Target, a fungal superoxide dismutase: MHLHHTKHHQAYIDNLNAALSLQEKALRSNDIASLISLQQQIKFHGGGHINHSLFWKNLAPVDTPETDPSSAAKNLYTAILTHWGSFKSFVAAFSATLLSIQGSGWGWLVVKDGGLGIVTTQDQDAVLSGTALIGVDMWEHAYYLQYQNNKRGYVDGIWRVINWKVAEERYLSSKL

Starting binder, a 64-residue minibinder: MSLEAFRKEQRLKKELKEAMEEYERRLKEALKSGDIERIKRVILKYEPIFIRVIQEIIEILENN

A model of the two together, with the target as the first chain:
Amino acid sequence: MHLHHTKHHQAYIDNLNAALSLQEKALRSNDIASLISLQQQIKFHGGGHINHSLFWKNLAPVDTPETDPSSAAKNLYTAILTHWGSFKSFVAAFSATLLSIQGSGWGWLVVKDGGLGIVTTQDQDAVLSGTALIGVDMWEHAYYLQYQNNKRGYVDGIWRVINWKVAEERYLSSKL
Amino acid sequence: MSLEAFRKEQRLKKELKEAMEEYERRLKEALKSGDIERIKRVILKYEPIFIRVIQEIIEILENN
Repeated sequence: MHLHHTKHHQAYIDNLNAALSLQEKALRSNDIASLISLQQQIKFHGGGHINHSLFWKNLAPVDTPETDPSSAAKNLYTAILTHWGSFKSFVAAFSATLLSIQGSGWGWLVVKDGGLGIVTTQDQDAVLSGTALIGVDMWEHAYYLQYQNNKRGYVDGIWRVINWKVAEERYLSSKL
Repeated sequence: MSLEAFRKEQRLKKELKEAMEEYERRLKEALKSGDIERIKRVILKYEPIFIRVIQEIIEILENN
């Protein structure tokens, strides 16, 4: 049974229902500021769920075949080498971008306009232009549970648990 | 994920992006008007679109 899928959908539905229950009062009282804020909450929770759904698909247990980019993602790996010169250079560029995020946000490897790129999104904004291949959650709660306040340790460690097979599938699909 | 599911995800993300852009434009115009009922109509017109599209994207990502 797909219990965790049901829990994710239910969590989004619960957050949505809570926001909508407050909307009725705001409508009756002509509380325009609250109505706008509630719409922002709907989009914020939506972006967060979209991002986390992709994030969990991008993870695999350490030392599994999916975590080896050169074998699990041969086409994407070749494209990375072409764009950054080496995989090590790519990791350095992505890691530097992740560490540069001030406040809360996400870092992404994307395909946009036919090429690879590294982009960031603020807060829980989703990638809506181009195709997200790998996303890394840089909200404090993402790394605090495992690394506490060790942001660099989190970034260094994430590279061992990337599901490169999922990233490869998304990369190949984006070329069609 | 199947190519069909991937393409649906991309169509939904494009729809969400376009709806968010149009909502922002129409909301700005309604706010400038000062017409409370116009503001409410814009908010309520786009809300079900956001809800449906977000739910469909989440379902595709979690089920594929």

The site is mostly helical. The binder's first helix runs past target L128, T131 and R170 to L176, while its second follows a surface that includes target Y12, Q23, Q39 and I50. All structures and outcomes here are model predictions, with no experiment behind them. Substitutions always refer to the binder, and each trial is compared with the template, the best design so far.

In the first helix, Q10 grazes target G130, T131 and R170, and R26 has no steady partner. In the second, F50 rests on target K43. Is predicted binding gained or reduced with Q10M/R26K/F50Y?

Prediction: Neither; it is about unchanged. M10 packs on target T131, K26 stays free and Y50 only brushes target Q39. Small gains and losses may cancel.

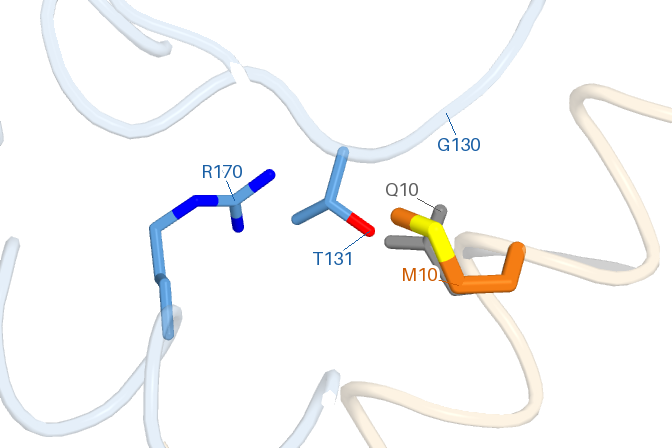
Q10M beside target G130, T131 and R170, with the old side chain gray, the new one orange and target residues blue. Dashes in these pictures mark polar contacts in a single prediction; the text counts only contacts that most of the models share.

E62, late in the second helix, touches target H5 and hydrogen-bonds to S53. Is modelled binding enhanced by E62L?

Prediction: No, essentially unaltered. Leucine keeps the H5 contact but cannot make the hydrogen bond, which therefore seems dispensable.

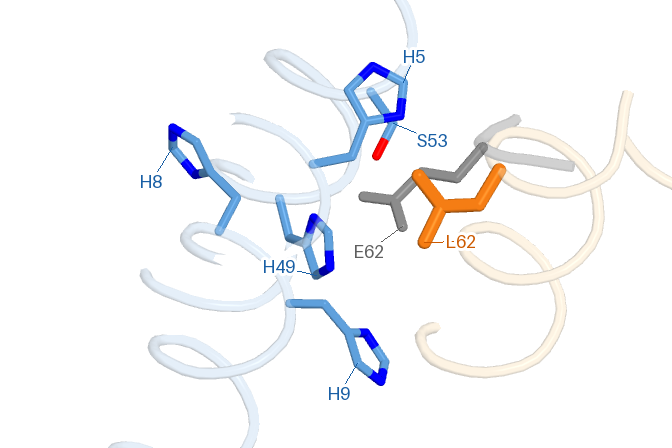
E62L with target H5, H9, H49 and S53.

F6 lies against target T131, R170, S173 and S174. Is F6V predicted to bind more strongly or more weakly than the template?

Prediction: More weakly. Valine reaches only target S173, probably leaving bare a patch that the broad ring covered.

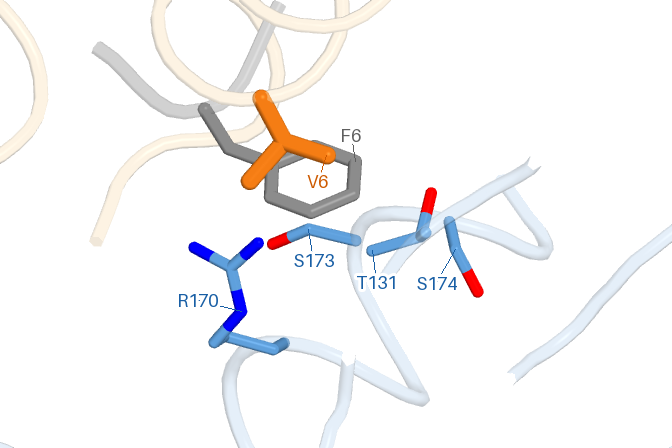
F6V with target T131, R170, S173 and S174.

Q10 sits at the fringe of target G130, T131 and R170. In which direction, if any, does Q10T move computed binding?

Prediction: No real change. Threonine finds no steady partner, and binder F6 loses target R170. Position 10 appears to contribute little.

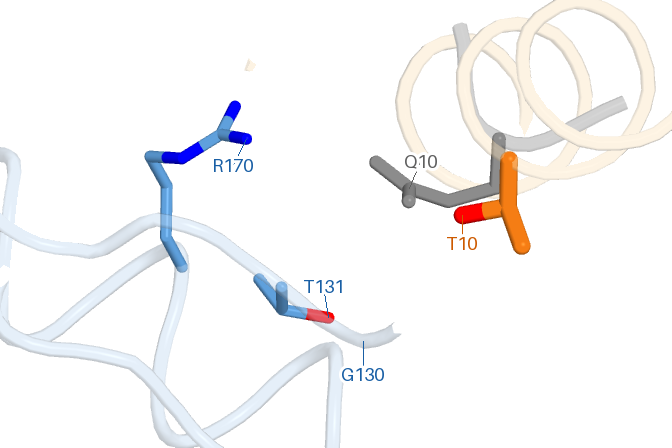
Q10T with target G130, T131 and R170.

Binder L16 and K17 both touch target L128, while I51, on the second helix, meets target L16 and L20. If L16V/K17Q/I51V were the only difference from the template, would predicted binding remain the same?

Prediction: No, it would fall sharply. V16 and Q17 still reach target L128, but V51 loses target L20, and binder E47 loses its hydrogen bond to Q39. Shorter hydrophobic side chains may loosen the fit, though no single substitution can be blamed.

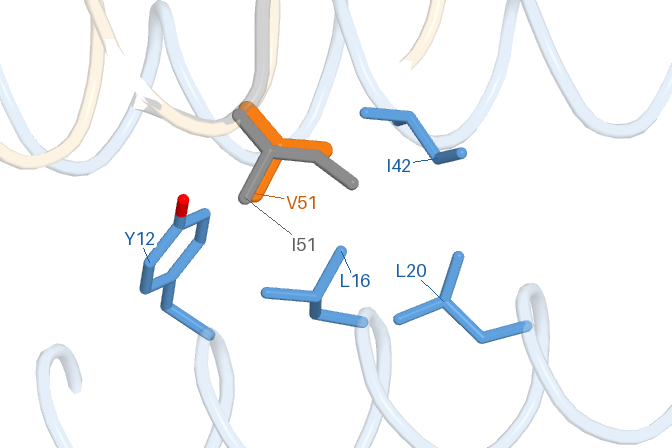
I51V with target Y12, L16, L20 and I42.

Q10E places a negative charge where glutamine skims target G130, T131 and R170. Is predicted binding gained or reduced?

Prediction: Neither. E10 hydrogen-bonds to target T131 and binder K13 to the G130 backbone, while F6 loses R170. Exposed hydrogen bonds compete with water, which may explain the lack of benefit.

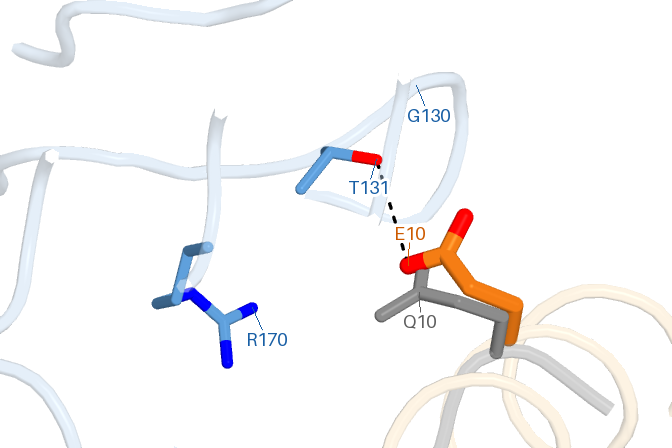
Q10E with target G130, T131 and R170.

F6 covers the target patch around S173, I58 packs against target Y12, H49 and I50, and E62 meets target H5 and S53. Is modelled binding enhanced by F6A/I58M/E62D?

Prediction: No, greatly diminished. The binder cannot be placed reliably, so its contacts are unknown. Losing the ring is a plausible cause, given F6V, but the other substitutions may contribute.

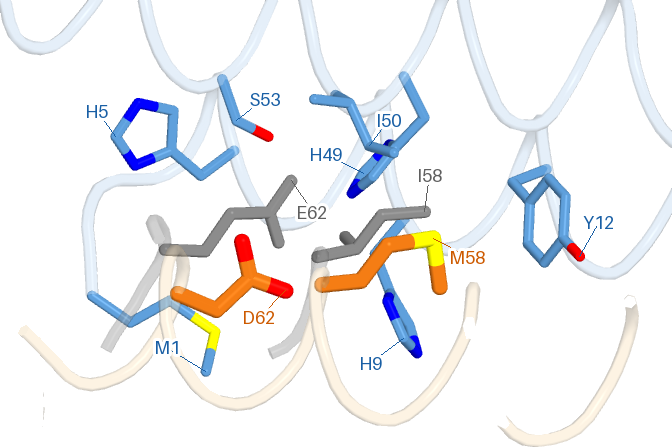
E62D and I58M with target H5, H9, Y12, H49, I50 and S53.

Midway along the second helix, E47 hydrogen-bonds to target Q23 and Q39 and lies against I42. Is E47D a stronger or weaker predicted binder than the template?

Prediction: About on par. The shorter acid keeps the Q23 bond and loses the one to Q39. Binder I51 gains target I42, perhaps helping to compensate.

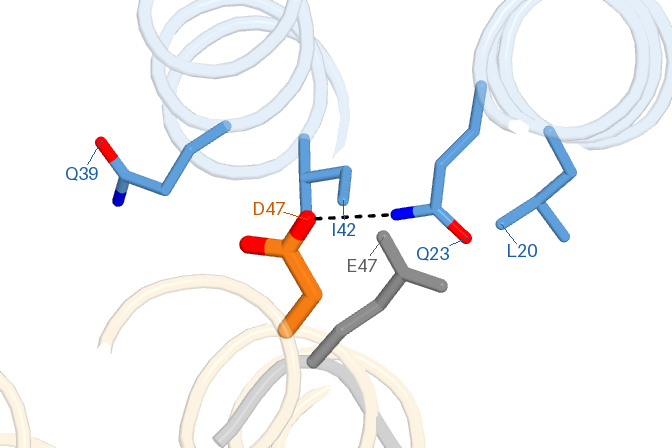
E47D with target Q23, Q39 and I42.

M20, on the first helix, touches target K43; E47 bonds to target Q23 and Q39; and Q55, on the second, rests on target Y12. Which way, if any, does M20Y/E47H/Q55M move computed binding?

Prediction: Upward, and this variant becomes the template. Y20 spans target K43 and L128, H47 keeps the Q23 bond and adds L38, and M55 spreads over target H9, Y12 and I13. Broader packing probably helps, although the credit cannot be divided.

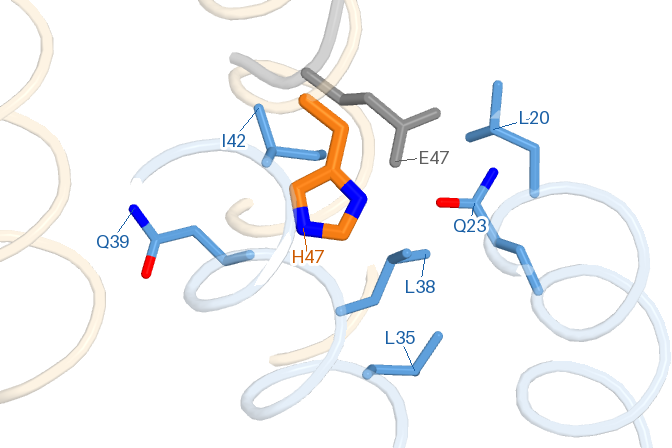
E47H with target Q23, L38, Q39 and I42.

Binder L3 touches target S173 and L176, I54 sits against target Y12 and G46, and E59 hardly reaches target H9. With L3K/I54R/E59F, would predicted binding remain the same?

Prediction: No, it would drop steeply, and no dependable arrangement of the complex emerges. Putting charges at two hydrophobic contacts is a likely cause, since burying charge is costly.

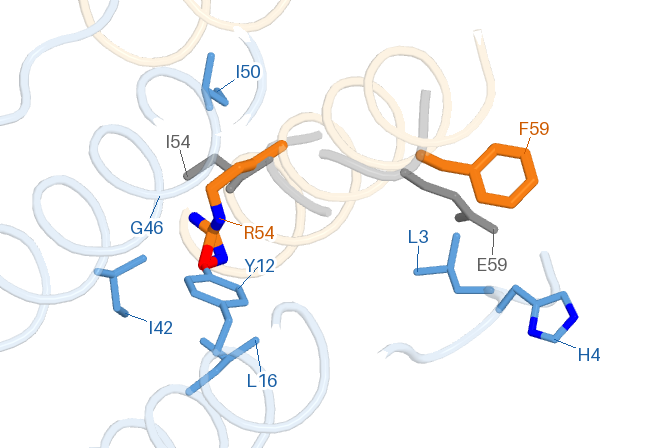
I54R and E59F with target Y12, L16, I42, G46 and I50.

K17 touches target L128, I54 meets target Y12 and G46, and I58 now contacts target H8, H9, Y12 and H49. Is predicted binding gained or reduced with K17E/I54L/I58A?

Prediction: Reduced. E17 keeps target L128, but L54 trades Y12 for I42, and A58 retains only H49. Uncovering target Y12 may be the main cost.

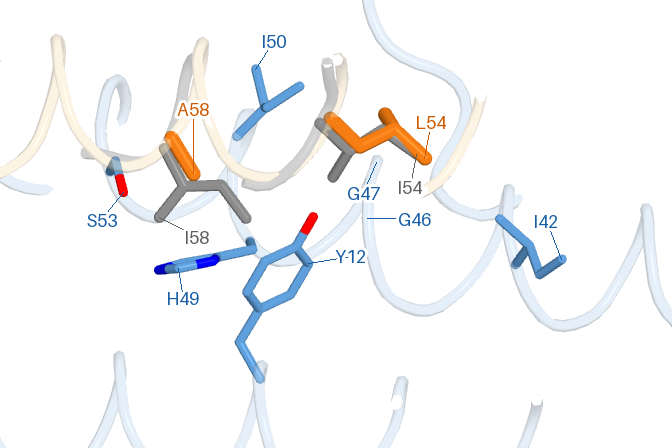
I54L and I58A with target Y12, I42, G46 and H49.

H47 hydrogen-bonds to target Q23 and presses against L38, Q39 and I42. Is modelled binding enhanced by H47S?

Prediction: Yes, enhanced, and S47 joins the template. Serine bonds to both target Q23 and Q39, and binder I43 regains Q39. Glutamate also bonded to both, so the advantage may lie in doing so with a small, uncharged side chain.

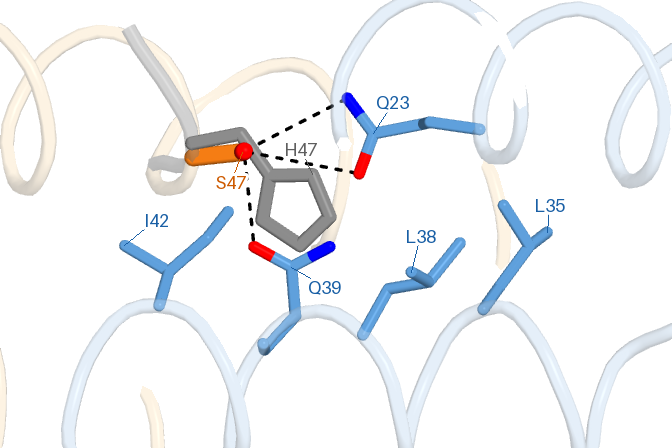
H47S with target Q23, L38, Q39 and I42.

E9, in the first helix, forms a salt bridge with target R170. Y20 spans target K43 and L128, and I58 contacts target H9, Y12, H49 and I50. Is E9D/Y20F/I58L a stronger or weaker predicted binder?

Prediction: Neither, about level with the template. D9 loses the salt bridge, while F20 and L58 keep their partners. Neither that bridge nor the tyrosine hydroxyl appears essential.

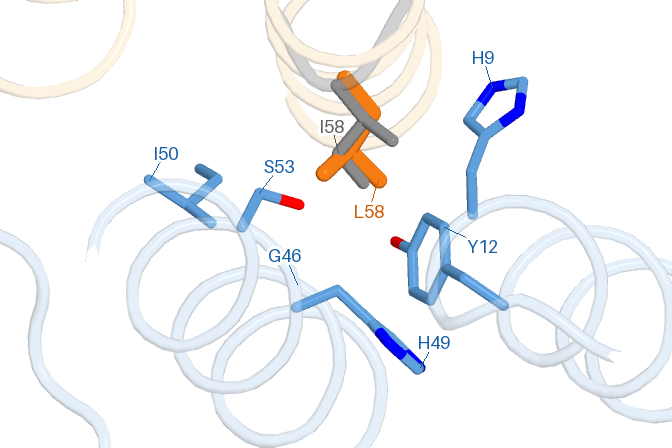
I58L with target H9, Y12, H49 and I50.

Binder L27, late in the first helix, packs against target I36. E37 brushes target N30, and the terminal N64 bonds to target K57 through its backbone. Which way, if any, does L27D/E37D/N64S move computed binding?

Prediction: Downward. D27 and D37 have no steady partners, and S64 only grazes target K57. Aspartate probably suits the hydrophobic target I36 poorly, and a new salt bridge from binder E24 to target K43 does not make up the loss.

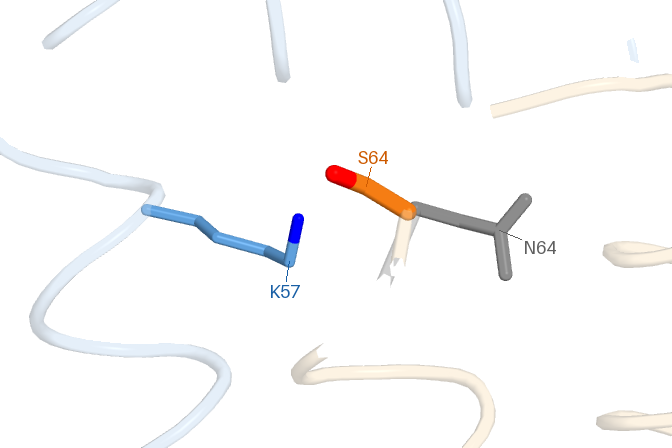
N64S with target K57.

Along the first helix, L3 touches target S173 and L176, K17 target L128, and L27 target I36. With L3M/K17D/L27F, would predicted binding remain the same?

Prediction: No, it would decrease greatly. All three keep their partners, so their own contacts do not explain the drop. Elsewhere, binder R7 loses a hydrogen bond to the target L176 backbone, binder L31 leaves target I36, and binder I36 leaves target N30.

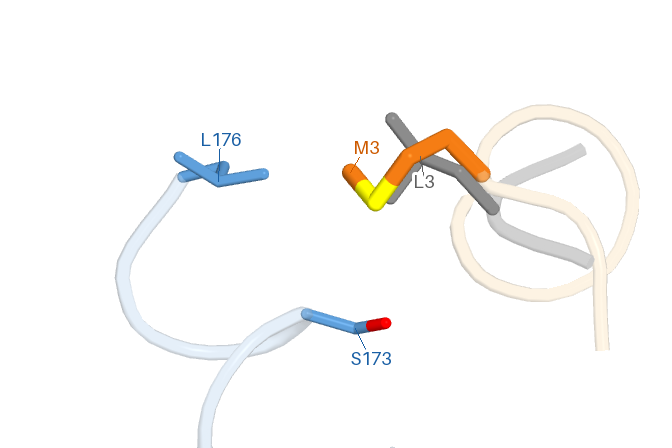
L3M with target S173 and L176.

Binder L3 meets target S173 and L176, Y20 meets target K43 and L128, and binder I36, early in the second helix, meets target N30 and I32. Is predicted binding gained or reduced with L3V/Y20M/I36M?

Prediction: Much reduced. V3 loses target S173, M20 loses L128 and M36 loses N30. The bond from binder R7 also goes. Thinner contact at three separate places may add up.

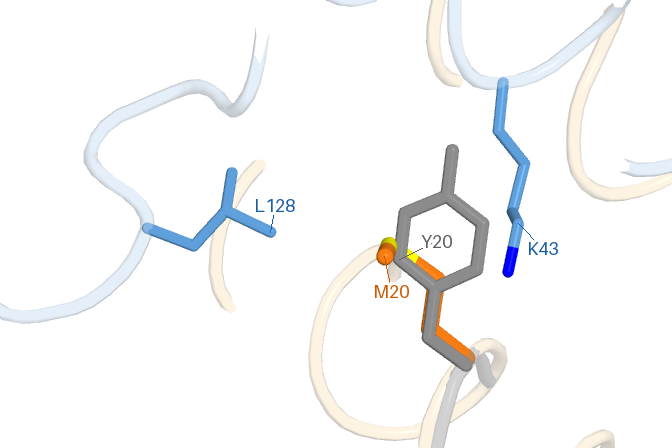
Y20M with target K43 and L128.

Binder L27 rests on target I36, I39 in the second helix on target I32, and I54 on target Y12 and G46. Is modelled binding enhanced by L27P/I39L/I54V?

Prediction: No, severely diminished. P27 loses its partner, L39 makes only glancing contact, and V54 trades target Y12 for I50. Proline may also distort the first helix, and several new hydrogen bonds fail to compensate.

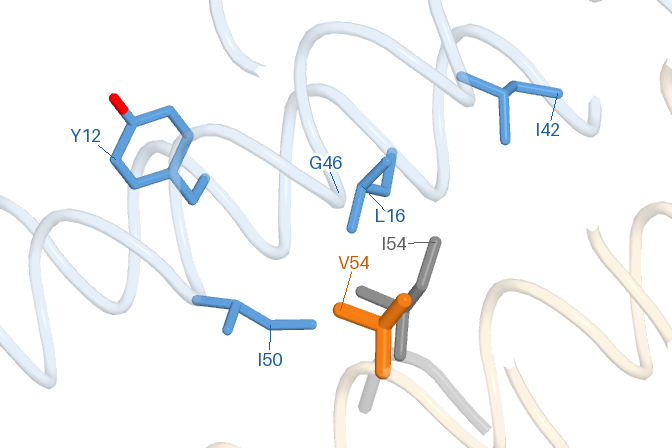
I54V with target Y12, G46 and I50.

The best design carries M20Y/E47S/Q55M and is predicted to bind far better than the start, with a confidently modelled interface: MSLEAFRKEQRLKKELKEAYEEYERRLKEALKSGDIERIKRVILKYSPIFIRVIMEIIEILENN

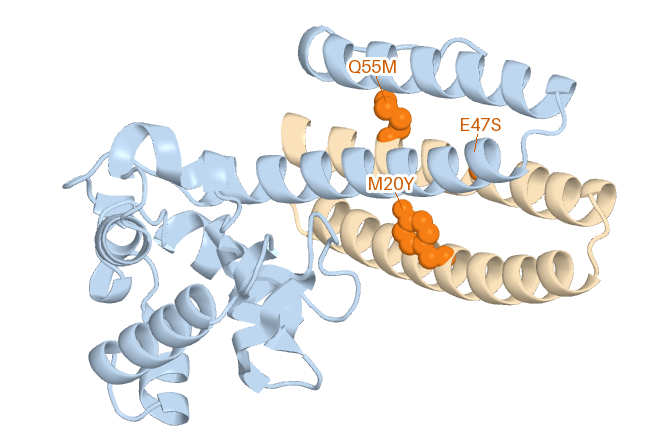
The final complex, with the target pale blue, the binder pale orange and the side chains that differ from the start as orange spheres.

For this target, the predictions favor broad hydrophobic packing with a compact polar residue in the middle. Single substitutions support a large ring at binder position 6, covering target T131, R170, S173 and S174, and serine over histidine at 47, between target Q23 and Q39.

Combined substitutions suggest, less firmly, an aromatic at binder position 20 to span target K43 and L128, methionine at 55 and isoleucine or leucine at 58 against target Y12, and isoleucine at 51 and 54. They also favor keeping the binder's L3, L16, K17, L27, I36 and I39. Positions 10 and 62 look tolerant, and extra polar contacts alone promise little. The predictions argue against shrinking the packed hydrophobic side chains, replacing them with charges, or putting proline in a helix.